Side-chain choices in a minibinder for a Sel1 repeat protein

The starting design is a helical minibinder of 64 residues, and modelling cannot place it on its target with any confidence. That target is a Sel1 repeat family protein from the Telluria group, possibly a single domain of it. Every structure and outcome here is a prediction, with no measured affinity behind it.

Target sequence: MDSAQILAKARLALDLGDIAEASQLLGPLVEHADPEALFLFSTFSMPDAESVAQFEERSLRLLEKSAELGYAPALYALGVCYDLGDLVRQDEFKAAHFFECAAKLGYPKAKYEHGRNLYYGSHGDHKKSQLGWQLIQDAANEQVEGAMEFIRNSAPPHHI

Starting binder sequence: MKAEKLLEALKKYPNDPGIMRRLAIKLYYRLGMNEKEVLELAKANKLPSLIQAIEKFEKEIAKE

In silico complex, binder last:
Amino acid sequence: MDSAQILAKARLALDLGDIAEASQLLGPLVEHADPEALFLFSTFSMPDAESVAQFEERSLRLLEKSAELGYAPALYALGVCYDLGDLVRQDEFKAAHFFECAAKLGYPKAKYEHGRNLYYGSHGDHKKSQLGWQLIQDAANEQVEGAMEFIRNSAPPHHI
Amino acid sequence: MKAEKLLEALKKYPNDPGIMRRLAIKLYYRLGMNEKEVLELAKANKLPSLIQAIEKFEKEIAKE
Repeated sequence: MDSAQILAKARLALDLGDIAEASQLLGPLVEHADPEALFLFSTFSMPDAESVAQFEERSLRLLEKSAELGYAPALYALGVCYDLGDLVRQDEFKAAHFFECAAKLGYPKAKYEHGRNLYYGSHGDHKKSQLGWQLIQDAANEQVEGAMEFIRNSAPPHHI
Repeated sequence: MKAEKLLEALKKYPNDPGIMRRLAIKLYYRLGMNEKEVLELAKANKLPSLIQAIEKFEKEIAKE
């Protein structure tokens, strides 16, 4: 079974709540630094094997390693962590940085976040506001929740 | 992180399973909430994905 098949089964196991199967499938891939395996393994705790504090330390370490390898969902997840102060001290500038990195890799949820940052933070720079608007439109076309509603409820950048 | 902040987070990122799992752990294990309390909080704040996840989990437990 190749890595893609193992990852598909692990994602299915997580969807079904089978943490034991997901952990067993992901373990070898995590040992070989597979970026998606690192990310998936970061998303669940093993209460019988670790404390909450141990899980949070492991989760952050795995997210950071996956993001360092260029895995866009992990970069997005770090952006969320910094935005919320989850696992890390809250830092809106680091959150914006990670959302930008993930958006540049094409991650649709990050396009929405980065787009909104540009839309609100353009300070009259029409190119920044137009790029932000375009990113939000791209996210809506890729069915990111909230993006279409944002477009319907917000003023497009003043032309042109 | 207090329950109000966790709730705001769940509203901001309602459809990310990894974020939802990580924040749910804080509700259950750091704040000591039970499944009924988390379900009531999710319903009061209109978090349908979390409601569905909790109700599926309760259904599985009831079969034991």

Each round mutates the working design, meaning the best binder so far, and is judged against it.

Round 1 changes Y to R at position 13, R to W at position 21 and R to W at position 30, and the predicted effect is negative. A binder loop trades an aromatic ring for a charge, while helix 2 does the reverse twice. Neither version docks convincingly, so no contact explains the decline.

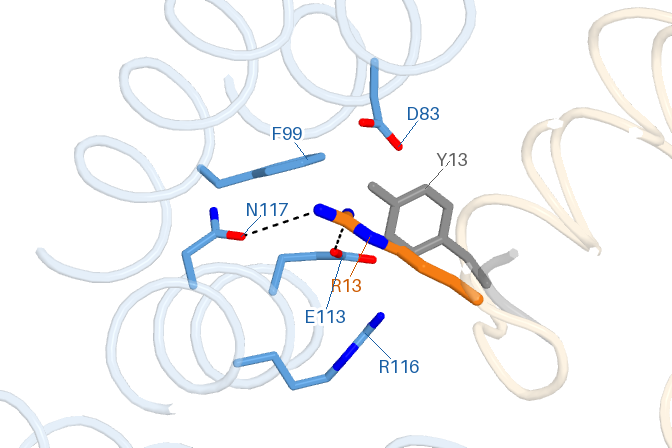
Y to R at position 13 with target D83, F99, E113, R116 and N117, the old binder overlaid on the new pose; in close-ups the old side chain is gray, the new one orange and target residues blue. Only one of the repeated predictions is pictured each time, with dashes for its possible hydrogen bonds; a bond that most other predictions lack is treated as absent in the text.

Round 2 tests Y to R at position 13 alone, which underperforms in silico. The placement stays uncertain, but this loop mutation is unfavorable even without the two tryptophans.

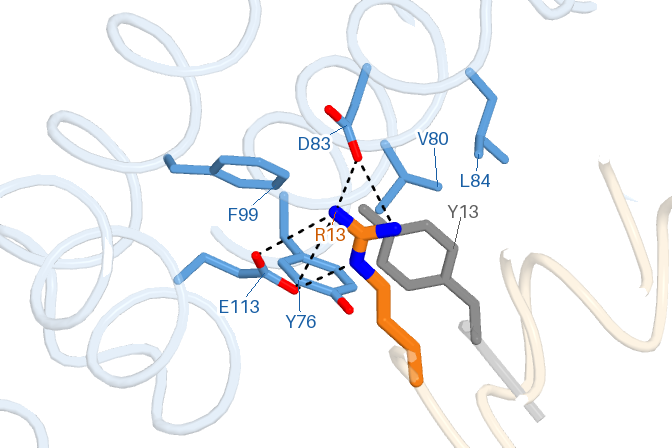
Y to R at position 13, with target Y76, V80, D83, L84, F99 and E113.

In round 3, Y to A at position 13 also has a negative predicted effect. Alanine strips the side chain to a methyl group, and there is still no reliable interface to inspect.

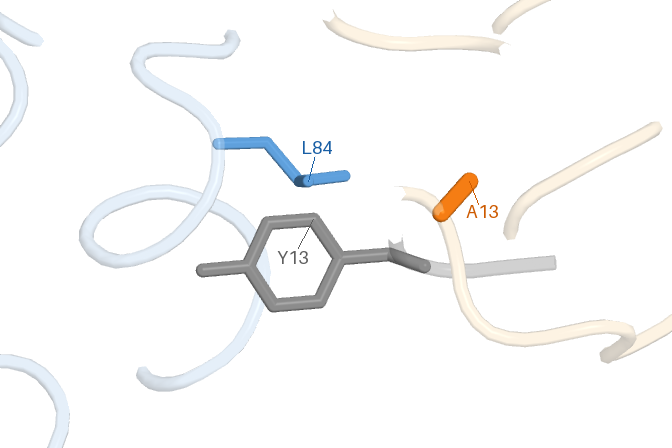
Y to A at position 13 with target L84, the old binder overlaid on the new pose.

Round 4 changes I to L at position 25 and makes no appreciable difference. This helix 2 residue keeps its size and hydrophobicity, the binding mode remains unresolved, and the mutation is not retained.

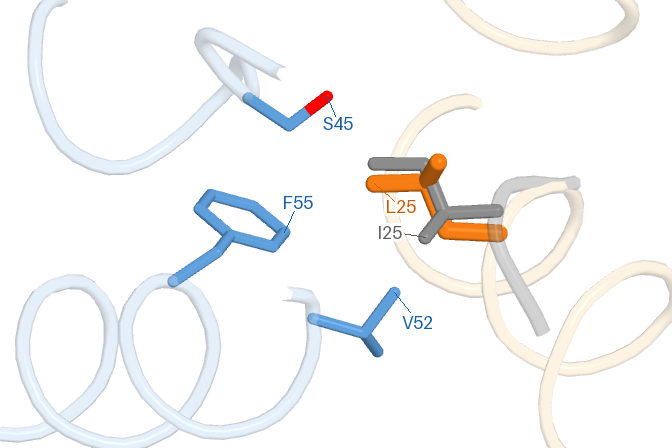
I to L at position 25, with target S45, V52 and F55.

Round 5 combines I to Y at position 19, K to S at position 26 and R to M at position 30. The set underperforms in silico. Helix 2 gains a ring and loses two positive charges, but without a dependable pose the cost cannot be traced to any one change.

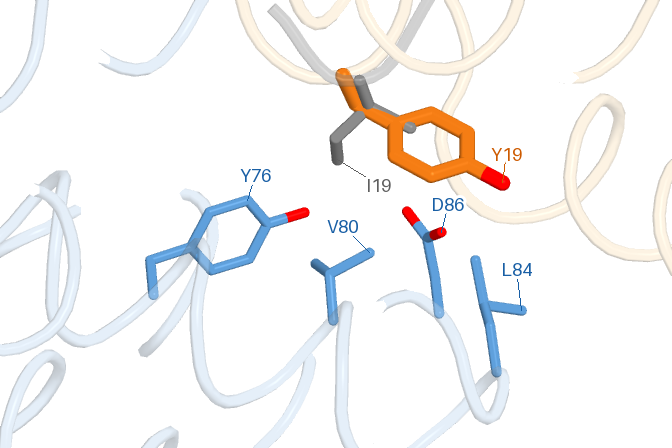
I to Y at position 19, with target Y76, V80, L84 and D86.

For Y to K at position 13, in round 6, the predicted effect is negative. Like arginine, lysine puts a flexible, charged chain in place of the ring and leaves the docking unsettled.

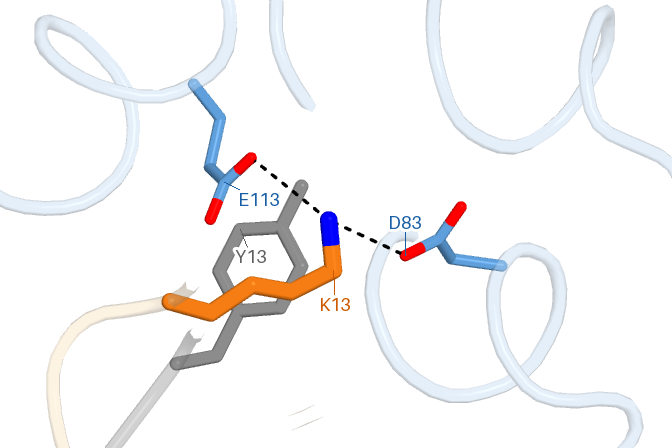
Y to K at position 13 with target D83 and E113, the old binder overlaid on the new pose.

Round 7 makes K to A at position 12, which underperforms in silico. The end of helix 1 loses a positive charge, though the model is too uncertain to name a partner for it.

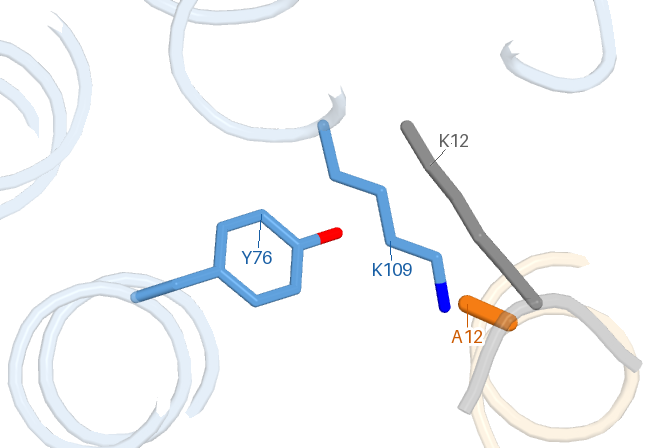
K to A at position 12 with target Y76 and K109, the old binder overlaid on the new pose.

Round 8 brings together K to F at position 12, Y to I at position 13 and D to Q at position 16, with a negative predicted effect. The end of helix 1 and the adjoining loop become less charged and more hydrophobic. No trustworthy contacts emerge to explain the result.

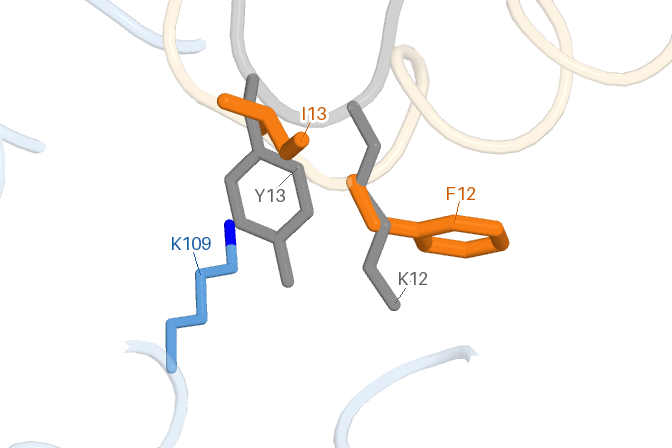
K to F at position 12 and Y to I at position 13 with target K109, the old binder overlaid on the new pose.

Y to L at position 13 underperforms in silico in round 9. The pose is again unclear, but charged, small and aliphatic replacements have now all fallen short, suggesting that tyrosine offers something beyond hydrophobic bulk.

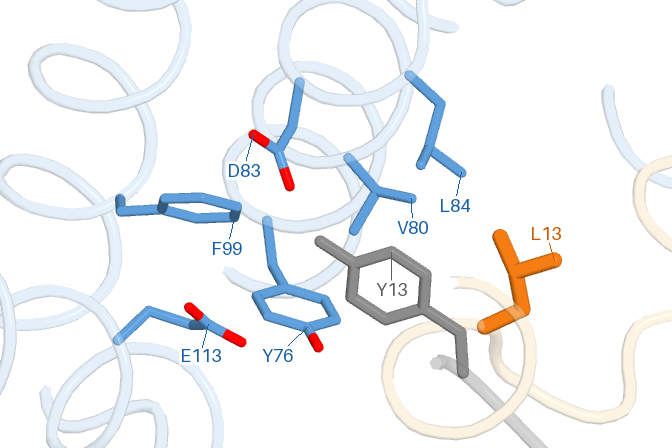
Y to L at position 13, with target Y76, V80, D83, L84, F99 and E113.

Round 10 changes I to K at position 25, and the predicted effect is negative. Since leucine was tolerated, lysine's length or charge may be the problem, although no credible interface is available to check this.

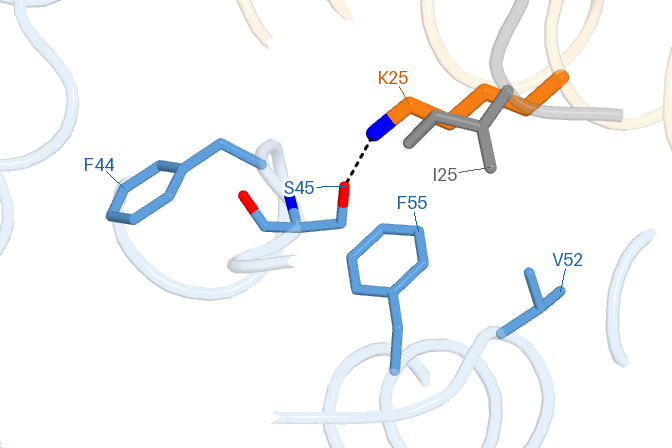
I to K at position 25, with target F44, S45, V52 and F55.

Round 11 joins Y to L at position 13, I to W at position 19 and R to N at position 30, and it underperforms in silico. The leucine was already unfavorable alone, and with the binder still unplaced, the two helix 2 mutations cannot be judged. The working design remains the starting sequence.

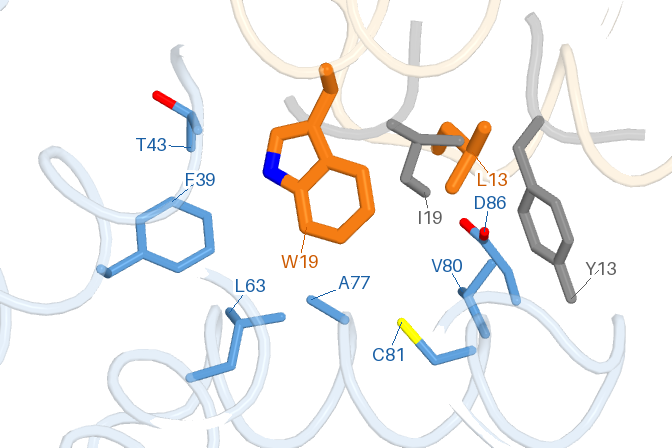
Y to L at position 13 and I to W at position 19, with target F39, T43, L63, A77, V80, C81 and D86.

Round 12 changes G to E at position 18, I to T at position 25 and Y to L at position 29. This variant outperforms the working design in silico, and all three mutations carry forward. A confident pose appears, with binder helix 2 lying along the target. Binder E18 forms a salt bridge with target R11 and rests against F39 and T43. Binder T25 hydrogen bonds to the backbone of target T43 and fits against F44, S45 and F55, while binder L29 meets the hydrophobic pair V52 and F55.

Each mutation has a plausible role. Glutamate favors a helix more than glycine does, threonine offers a hydroxyl that isoleucine and leucine lack, and leucine is a compact partner for a nonpolar patch. Because they arrive together, none can take the credit alone.

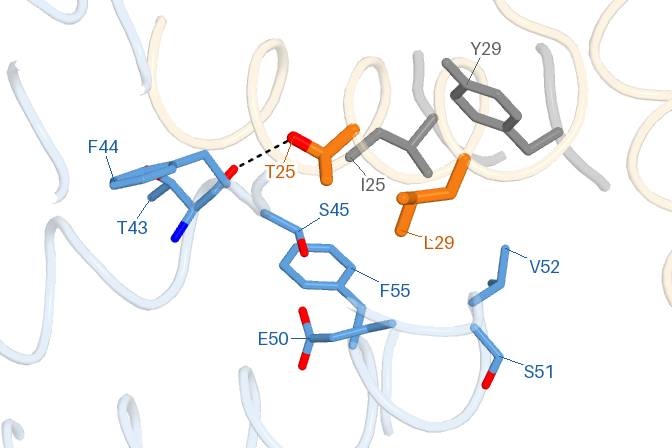
I to T at position 25 and Y to L at position 29, with target T43, F44, S45, E50, S51, V52 and F55.

In round 13, K to R at position 26 has a strongly negative predicted effect. Binder K26 lies against target F55 and E56 and forms salt bridges with E56 and D86. With arginine, the model loses confidence in the pose altogether. The charge is unchanged, so the likely cause is shape: the broad guanidinium group may not fit where lysine's small tip reaches both acids.

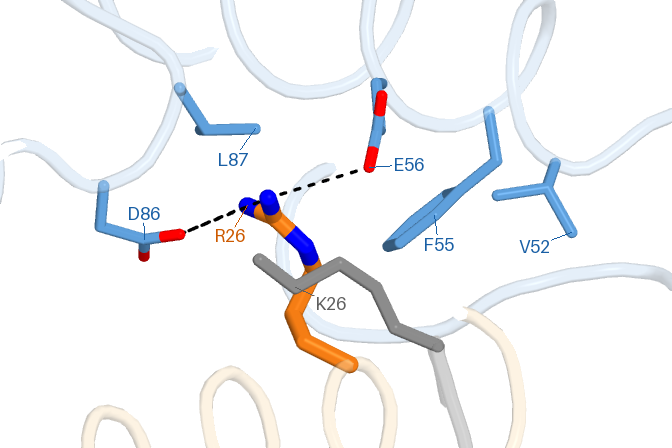
K to R at position 26, with target V52, F55, E56, D86 and L87.

Round 14 makes Y to I at position 13, E to F at position 18 and L to M at position 29, and it underperforms badly in silico. In the working design, binder Y13 nestles against target V80, L84, F99 and E113 and hydrogen bonds to D83, binder E18 pairs with target R11, and binder L29 covers target V52 and F55. The variant has no reliable pose. Isoleucine cannot make that hydrogen bond, nor phenylalanine the salt bridge, and methionine is more flexible than leucine, so any of the three could contribute. Tyrosine's pairing of a ring with a hydroxyl may also explain why its earlier replacements fared poorly.

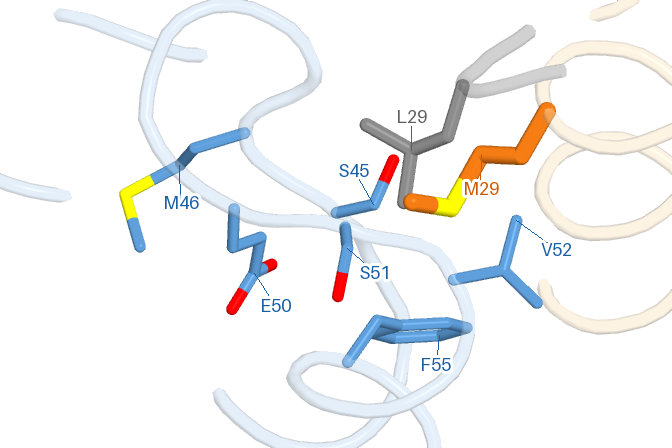
L to M at position 29, with target S45, M46, E50, S51, V52 and F55.

Round 15 changes E to F at position 35. The predicted effect is strongly positive, and the mutation joins the working design. On binder helix 3, the glutamate only grazed target L14, whereas phenylalanine settles onto target G17 and I19. Glycine leaves room for a ring and isoleucine gives it a hydrophobic neighbor, which probably suits it much better than a charged group.

Other contacts shift too. Binder R21 gains a hydrogen bond to target T43 but gives up its salt bridge with D15 and its contact with F44. Binder R22 exchanges target F55 for L63, and binder K43 gains a hydrogen bond to the backbone of target D15. Some of the benefit may come from this resettling.

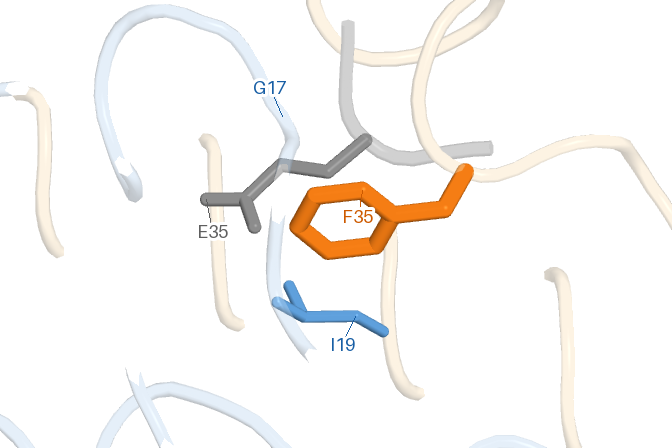
E to F at position 35 with target G17 and I19, the old binder overlaid on the new pose.

With Y to M at position 28, the round 16 variant outperforms the working design in silico and replaces it. The tyrosine on helix 2 touched only target P47, while methionine also reaches target I19 and M46. Its flexible chain seems to follow this nonpolar surface better than a rigid ring does. The gain comes despite the loss of the salt bridge between binder E18 and target R11, suggesting that this pair is dispensable here.

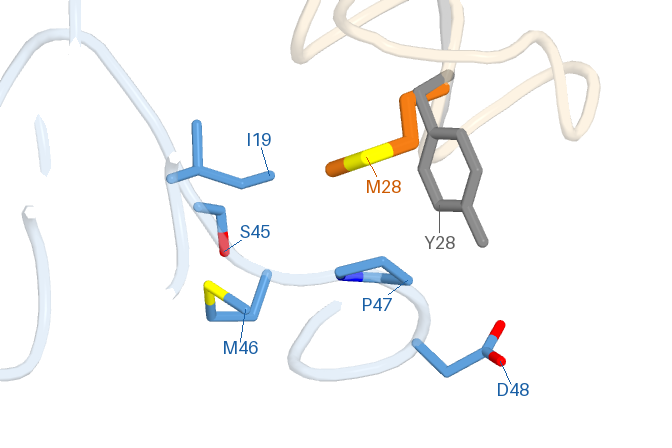
Y to M at position 28, with target I19, S45, M46, P47 and D48.

Round 17 changes P to K at position 17, and the predicted effect is essentially neutral. The proline at the start of helix 2 only brushed target K109, whereas lysine lies against target D15 and forms a salt bridge with it. The added contact brings no net benefit, perhaps because water competes for both charges, and proline stays.

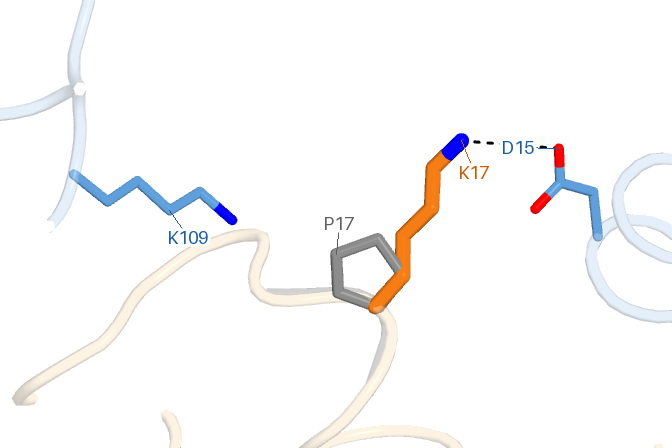
P to K at position 17, with target D15 and K109.

The best design overall is the one from round 16, carrying E18, T25, M28, L29 and F35. It far outperforms the starting design in silico and has a confidently modelled interface.

Final binder sequence: MKAEKLLEALKKYPNDPEIMRRLATKLMLRLGMNFKEVLELAKANKLPSLIQAIEKFEKEIAKE

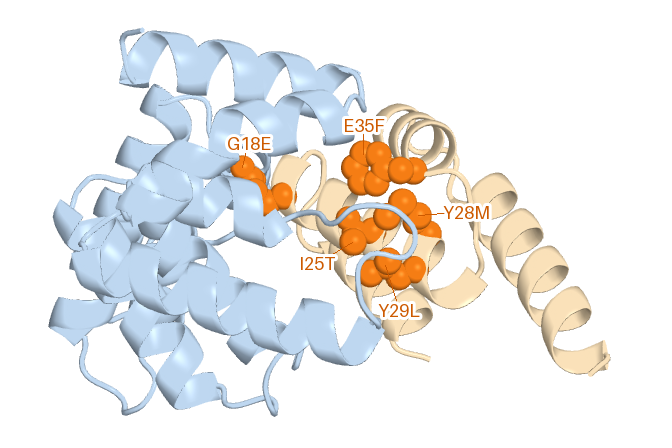
The whole final complex, with the target pale blue, the binder pale orange and the side chains that differ from the start as orange spheres.

For this target, the predictions favor a binder whose helix 2 follows the stretch from target F39 to P47 and the neighboring V52 and F55. Binder E18, R21, R22 and T25 gather around target T43, with R21 and T25 hydrogen bonding to it and R22 also bonding to target S42 and S59. Position 25 appears suited to a small hydroxyl-bearing side chain and position 29 to a compact hydrophobic one, though these were introduced only as a set with E18. The single-mutation evidence favors an aromatic ring at position 35 over target G17 and I19, a flexible nonpolar chain at position 28 against target I19, M46 and P47, and lysine at position 26 between target E56 and D86.

On the other flank, the models favor keeping binder Y13 against target V80 and L84 with its hydrogen bond to D83, and binder K12 in a salt bridge with that same aspartate. They argue against replacing Y13, trimming K12 to alanine, putting lysine at position 25 or treating arginine as interchangeable with lysine at position 26. An extra salt bridge is not in itself a predicted gain: the clearest improvements from single mutations come from fitting hydrophobic side chains to the surface around target I19.